Fitting a minibinder to a bacterial monooxygenase

How do you grip a surface that is both oily and charged? This site on a bacterial monooxygenase is mostly helical, with leucines and alanines lying among arginines, lysines and acidic residues. Covering nonpolar groups is generally favorable, but taking water away from a charge has a cost. No binder here has been made or tested, and all structures and outcomes are computed rather than measured.

The target sequence is: MTEGPTLLIFDFPARPPGGPEQVAALRALAKDIAAEPGLLWKIWTESAEEKRAGGVYLFRSRAAAEAYHARHAARLAKAGITEIEATYRDVNETLSRVTRAPLG

The starting binder, 77 residues long, is: HLSPGELSELEKLKQYKMKLAVGYAVSDLKADQAADAGDADADKYYRDKMRAVEQLFIDMGDKVDDIAYYLLYLFNQ

Computed backbone of the complex, before any changes:
Amino acid sequence: MTEGPTLLIFDFPARPPGGPEQVAALRALAKDIAAEPGLLWKIWTESAEEKRAGGVYLFRSRAAAEAYHARHAARLAKAGITEIEATYRDVNETLSRVTRAPLG
Amino acid sequence: HLSPGELSELEKLKQYKMKLAVGYAVSDLKADQAADAGDADADKYYRDKMRAVEQLFIDMGDKVDDIAYYLLYLFNQ
């Protein structure tokens, strides 16, 4: 059982925001995600060239990442969004700290 | 199990909820800007608009937490 920090990586198709309303929407989503239990930080990722968006999340534990993923998947499915790819990685804490990763 | 007419109405409802969620997000930004400027009346005005959207979602059988997830629909449109 992994008790240490867990990285969750989301990647999905996306179009760039089209204006001020879409920017406000992303800001509101960031506030909602910032309140997620066990989240240490999220780096928001994007590629206009590939038309993809996503994020790299660091959670305090695998259980916290899995709980977030389950809640997100259920709510996204309710809203009709089913195309999110999710990848989990354990964090090598010792090596990551040598390179100054912000592990909390 | 849904007819074609029922599927169309579900899509219209999703689009309506998406538009409400965008308005919620815009009001959230404007409320924060008003608070930063010390404009208590504008802050209250926009917070009241947010509460109205929350109530509409509740009336439609959703939760307040669902509002943010309708915003993710923008990435798939």

The binder's first helix lies along the target from Glu21 to Lys31, while its third helix spans the target surface around Leu29 and Arg75. Each step mutates the best design so far, the incumbent, and is compared with it.

To begin, is Asp28Asn + Leu71Tyr predicted to hold the target more firmly than the starting design does? No, less firmly. Binder Asp28 forms a salt bridge with target Lys31, and binder Leu71 rests on target Ala25 and Leu29. The variant cannot be placed reliably, so the lost charge and the bulky ring are only possible explanations. The starting design stays.

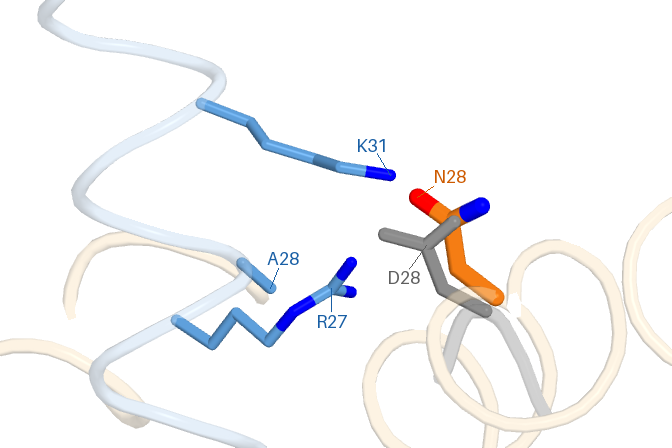
Asp28Asn, laid onto the earlier design's pose near target Arg27, Ala28 and Lys31, with the old side chain gray, the new one orange and target residues blue. In every panel, a dashed line is a polar contact in that particular model; the text goes by what most predictions agree on, which may be fewer bonds.

Would Leu71Val + Phe75Ser bind any differently from the incumbent? Yes, more weakly, by prediction. Binder Leu71 covers target Ala25 and Leu29, and binder Phe75 covers target Leu26 and Leu29. Shrinking both, and making one polar, plausibly gives up nonpolar burial, though there is no dependable structure to confirm it.

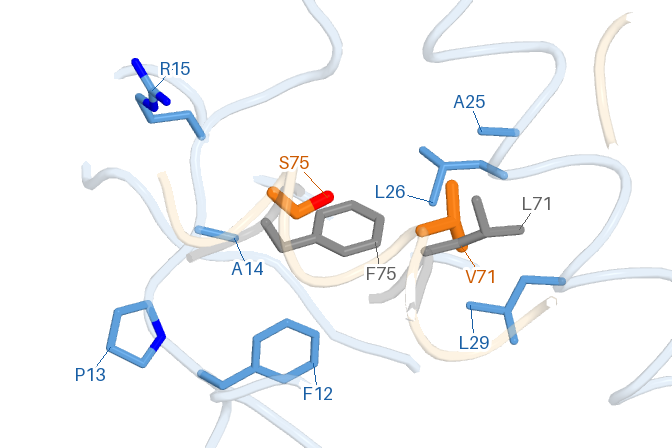
Leu71Val + Phe75Ser near target Phe12, Ala25, Leu26 and Leu29.

Would swapping the incumbent for Ala68Tyr + Leu74Phe improve predicted binding? Yes, it is an improvement. Where binder Ala68 meets only target Asp32, tyrosine also reaches target Ala28 and Leu29. Binder Phe74 keeps the leucine's contact with target Gln22 and adds Glu21 and Ala25. Together the rings seem to cover enough surface to outweigh a new close approach of like charges, binder Asp65 and target Asp32. Both mutations are carried forward.

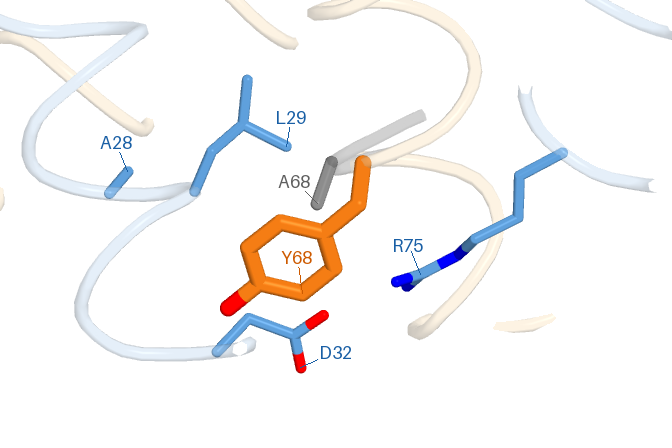
Ala68Tyr near target Ala28, Leu29, Asp32 and Arg75.

Which better describes Tyr69Val + Phe75Tyr, a stronger predicted binder than the incumbent or a weaker one? A stronger one. Binder Val69 keeps the tyrosine's contacts with target Arg75 and Lys78 and adds Ala79. At binder position 75, the ring stays on target Leu26 but trades Gln22, Ala25 and Leu29 for Phe12, Ala14 and Ala53. Binder Tyr68 also exchanges target Ala28 for Arg75. The third helix may be seated better, though neither mutation can be credited alone. This variant becomes the incumbent.

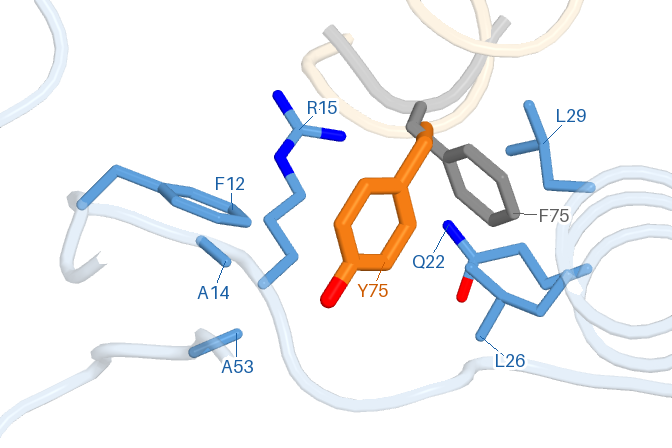
Phe75Tyr near target Phe12, Ala14, Leu26 and Ala53.

Does Val22Lys + Asp66Glu reduce predicted binding? Yes, sharply. Binder Val22 lies against target Glu21, and lysine replaces that packing with a salt bridge. Binder position 66 pairs with target Lys78 as either acid. Binder Asn76 gains a hydrogen bond to the backbone of target Ala79, but binder Val69, Leu71 and Tyr75 lose target Ala79, Leu29 and Phe12, respectively. The new polar contacts apparently do not repay the disturbed packing.

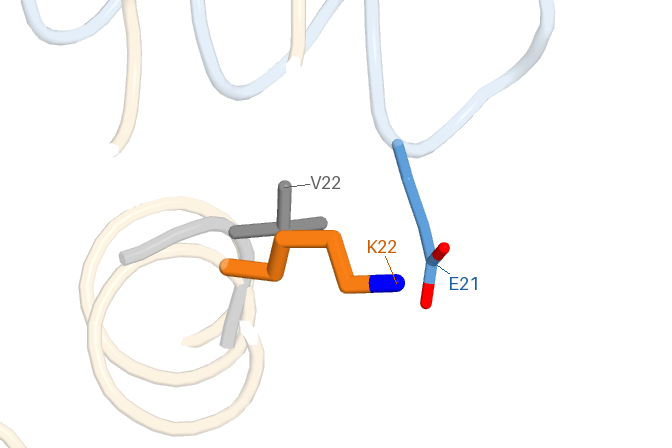
Val22Lys beside target Glu21.

How would you rate Ala25Met + Tyr75Leu: better, worse or equivalent? It is predicted to bind far worse. Binder Ala25 touches only target Ala24, whereas methionine extends to target Glu21 and Ala25 too. Binder Leu75 keeps target Leu26 but leaves Phe12, Ala14 and Ala53 for Gln22 and Ala25. Although binder Tyr73 gains a hydrogen bond to the backbone of target Lys78, binder Asp32 stops packing against target Arg27, and binder Leu71 loses target Ala25 and Leu29. Methionine may be wedging the helices apart, but this pair alone cannot assign blame.

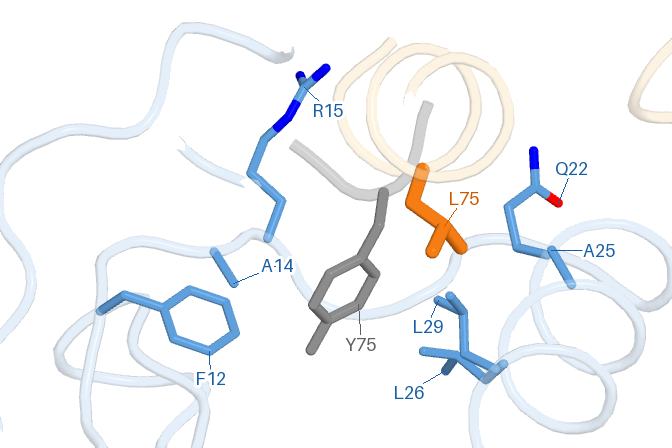
Tyr75Leu near target Phe12, Gln22, Ala25 and Leu26.

What do you think: does Asp28Ser + Tyr73Phe hold the target more firmly? No, about as firmly, in the prediction. Serine gives up the salt bridge to target Lys31 and only grazes that residue and Arg27. Binder Phe73 settles onto target Ala79, which the tyrosine hardly reaches. Binder Tyr75 gains a hydrogen bond to the backbone of target Arg15, while binder Leu71, Phe74 and Tyr75 lose target Leu29, Ala25 and Phe12, respectively. Gains and losses may cancel, and the incumbent stays.

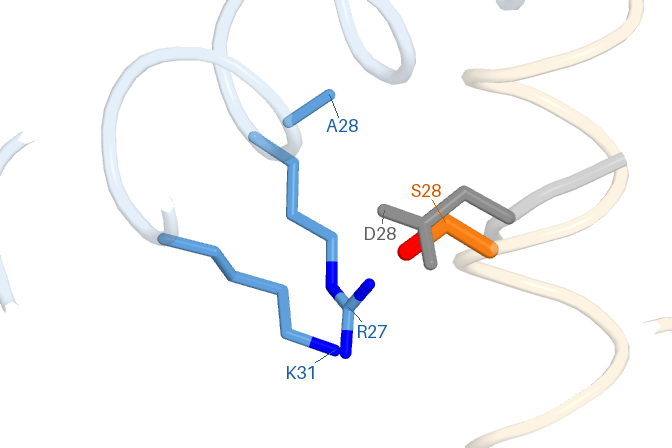
Asp28Ser near target Arg27, Ala28 and Lys31.

Would Val22Ile + Ala25Met change how the target is bound? Yes, predicted binding is much weaker. In the incumbent, binder Val22 and Ala25 sit against target Glu21 and Ala24, and the variant has no trustworthy placement. Met25 now appears in two large setbacks, which suggests there is little room at that position.

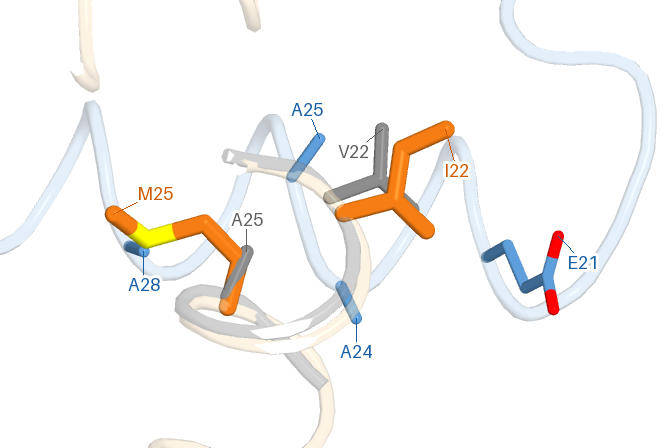
Val22Ile + Ala25Met near target Glu21, Ala24, Ala25 and Ala28.

Would trading the incumbent for Val69Leu + Tyr73Glu improve matters? No, it is a predicted setback. Binder Leu69 meets target Arg75, Lys78 and Ala79 just as valine does, and binder Glu73 makes fuller contact with target Ala79 than tyrosine does. However, the salt bridge from binder Asp66 to target Lys78 disappears, binder Tyr75 loses target Ala14, and binder Tyr68 shifts from target Arg75 to Ala28. The cost may lie in those changes or in pressing a charge against a nonpolar residue.

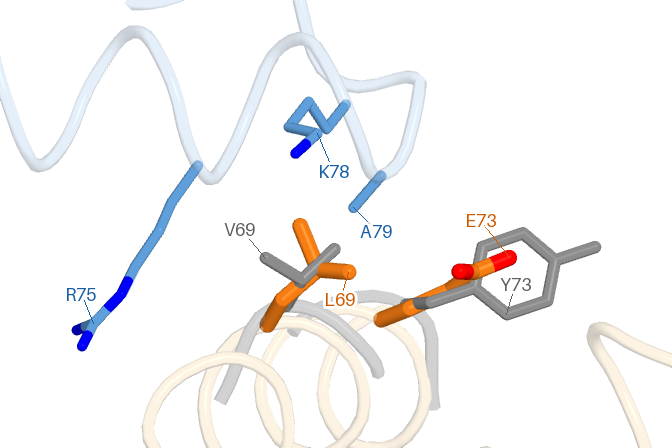
Val69Leu + Tyr73Glu near target Arg75, Lys78 and Ala79.

Is Leu72Tyr + Gln77Asn better described as a stronger binder or a weaker one? Neither, as its computed binding is about equivalent. Binder Leu72 touches target Leu29, His72, Arg75 and Leu76. Tyrosine exchanges target Arg75 for Phe12 and hydrogen bonds to target His72. Meanwhile, binder position 77 loses its backbone hydrogen bond to target Arg15. The effects may offset each other or both be small, and neither mutation is kept.

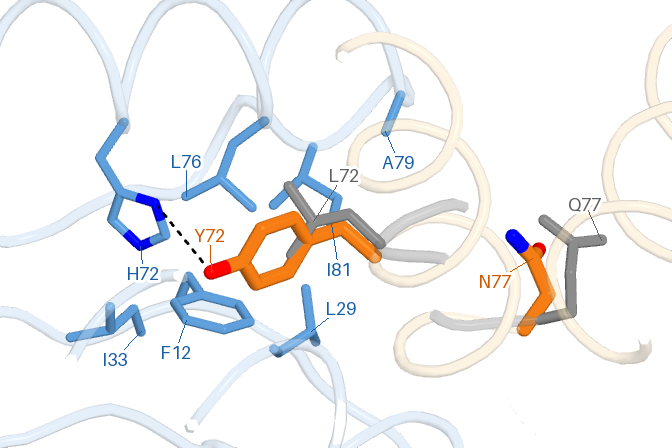
Leu72Tyr + Gln77Asn with target Phe12, Leu29, His72 and Leu76.

Does Val22Ile + Tyr73Leu reduce binding? No, predicted binding holds, and the incumbent remains. Binder Ile22 rests on target Glu21 as valine does, and binder Leu73 firms up a glancing contact with target Ala79. Since isoleucine is tolerated here, methionine becomes the likelier culprit in Val22Ile + Ala25Met.

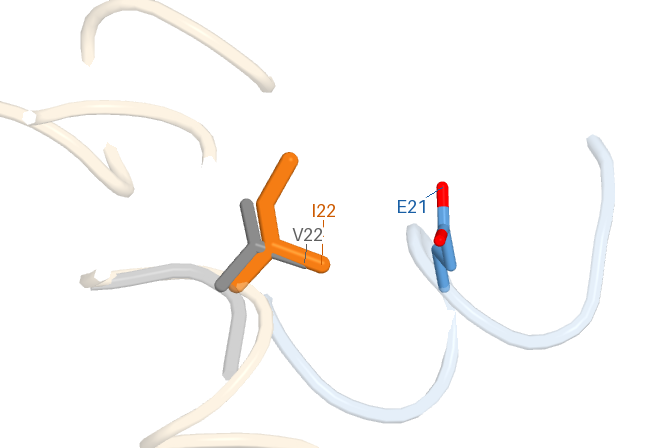
Val22Ile beside target Glu21.

Is Tyr68Phe + Gln77Asn a better, worse or equivalent binder? About equivalent, as modelled. Binder Phe68 retains target Leu29, Asp32 and Arg75 and adds Ala28, while binder Asn77 again lacks the hydrogen bond to target Arg15. The ring at position 68 thus seems to matter more than its hydroxyl. The incumbent is unchanged.

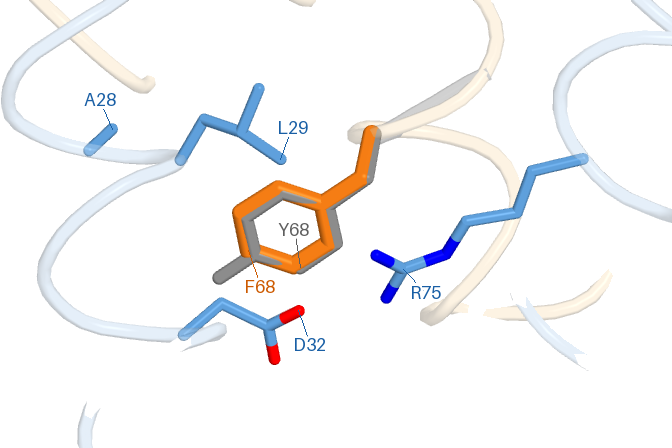
Tyr68Phe near target Ala28, Leu29, Asp32 and Arg75.

Would you expect Val22Asn + Asp32Glu to hold the target more firmly? No, the predicted hold is far less firm. Binder Asn22 still touches target Glu21, now with a polar side chain. Binder Glu32 keeps the salt bridges to target Arg27 and Lys31 but loses the aspartate's packing against Arg27, and binder Tyr75 loses target Phe12. These modest changes do not fully explain so large a drop, although both polar replacements for Val22 now accompany one.

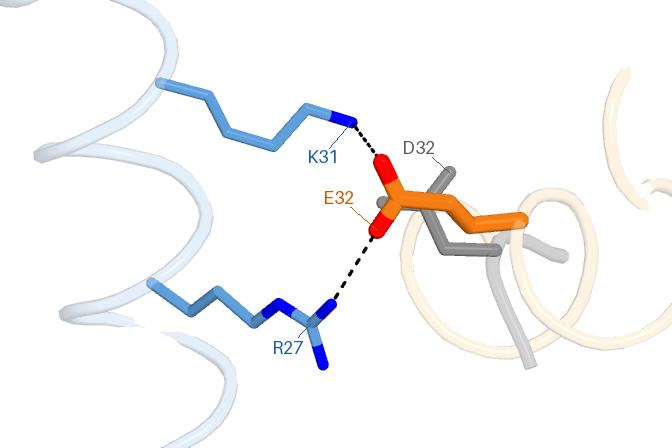
Asp32Glu near target Arg27 and Lys31.

Would Ala25Ile + Leu29Tyr bind any differently from the incumbent? Yes, it is expected to bind far more weakly. Binder Ala25 and Leu29 fit against target Ala24 and Arg27, respectively, and with both enlarged the binding geometry is uncertain. Crowding is a reasonable inference, in keeping with the Met25 variants.

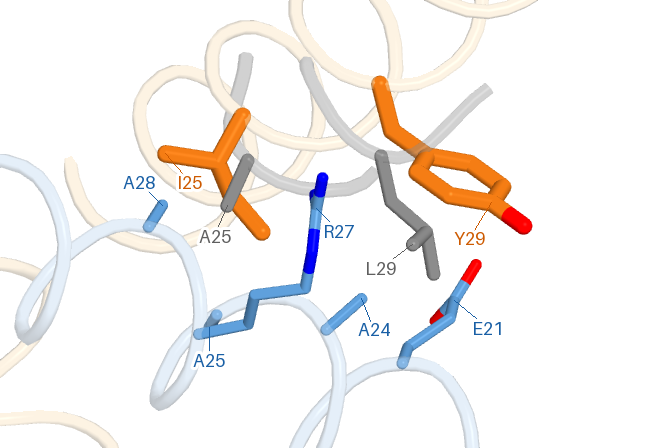
Ala25Ile + Leu29Tyr near target Glu21, Ala24, Arg27 and Ala28.

Would replacing the incumbent with Asp32Met + Gln77Ala improve predicted binding? No, it is a setback. Binder Met32 still lies against target Arg27 but cannot form the aspartate's salt bridges to Arg27 and Lys31, although binder Asp28 picks up one with Arg27. Binder Ala77 loses the hydrogen bond to target Arg15. Because the Asn77 variants tolerate that same loss, the missing charge is the more likely cause.

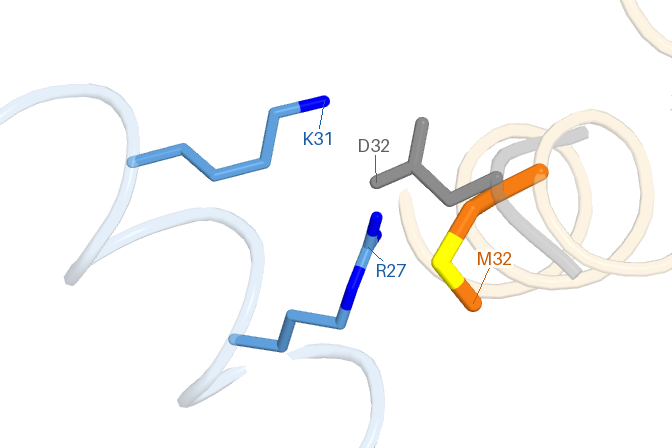
Asp32Met near target Arg27 and Lys31.

Which describes Asp28Glu + Tyr75Leu, a stronger predicted binder or a weaker one? A stronger one, and both mutations are kept. Binder Glu28 preserves the packing and salt bridge with target Lys31. Binder Leu75 stays on target Leu26 and trades Phe12, Ala14 and Ala53 for Gln22 and Ala25, while binder Leu71 loses target Leu29. The contacts do not clearly explain the gain, though the longer acid may reach its partner more easily, or leucine may fit the target helix better. Leucine's presence here also points to Met25 as the trouble in Ala25Met + Tyr75Leu.

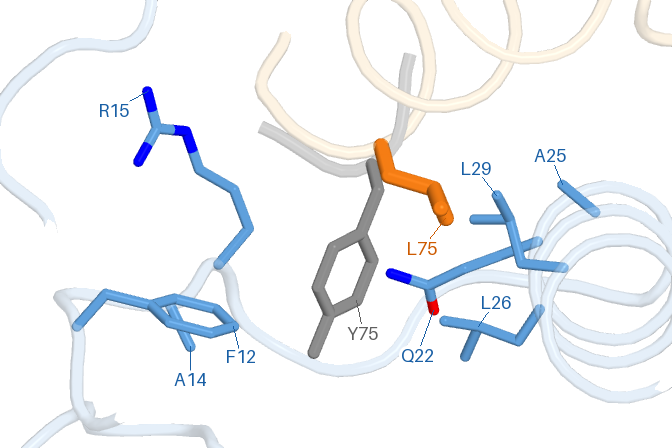
Tyr75Leu near target Phe12, Gln22, Ala25 and Leu26.

That variant is the best of the series. It differs from the start by Asp28Glu + Ala68Tyr + Tyr69Val + Leu74Phe + Phe75Leu and is predicted to bind far better, through a confidently modelled interface.

Its sequence is: HLSPGELSELEKLKQYKMKLAVGYAVSELKADQAADAGDADADKYYRDKMRAVEQLFIDMGDKVDDIYVYLLYFLNQ

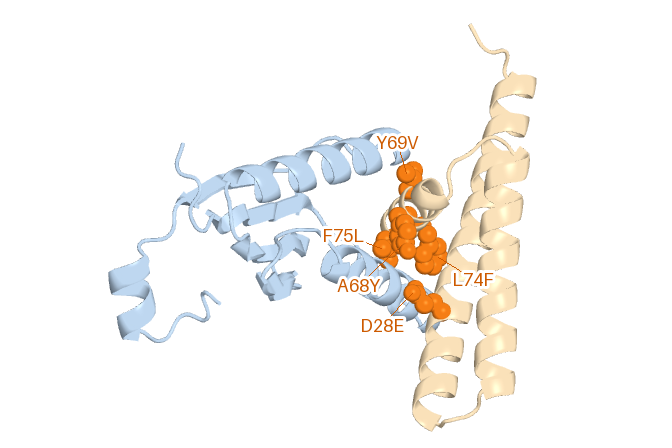
The whole final complex, with the target pale blue, the binder pale orange and the side chains that differ from the start as orange spheres.

What, then, does this target want? Because the mutations come in pairs, preferences at single positions remain inferences. On the binder's first helix, the predictions favor valine or isoleucine at 22 against target Glu21, a small alanine at 25 against target Ala24, and keeping leucine at 29 against target Arg27. Acids at binder positions 28 and 32 complement target Lys31 and Arg27, with Glu28 and Asp32 in the best design.

On the binder's third helix, the predictions favor broad nonpolar coverage: a ring at 68 over target Leu29, valine at 69 by target Ala79, and phenylalanine at 74 with leucines at 71 and 75 around target Ala25. Binder position 72 accepts leucine or tyrosine, 73 accepts tyrosine, phenylalanine or leucine, and the hydrogen bond at 77 appears dispensable. Binder Asp65 and Asp66 border this patch, pairing with target Arg71, Arg75 and Lys78. The binder changes that the predictions discourage most are bulk at 25 and polar residues at 22, followed by removing the charge at 32, placing an acid at 73, and shrinking 71 and 75 together.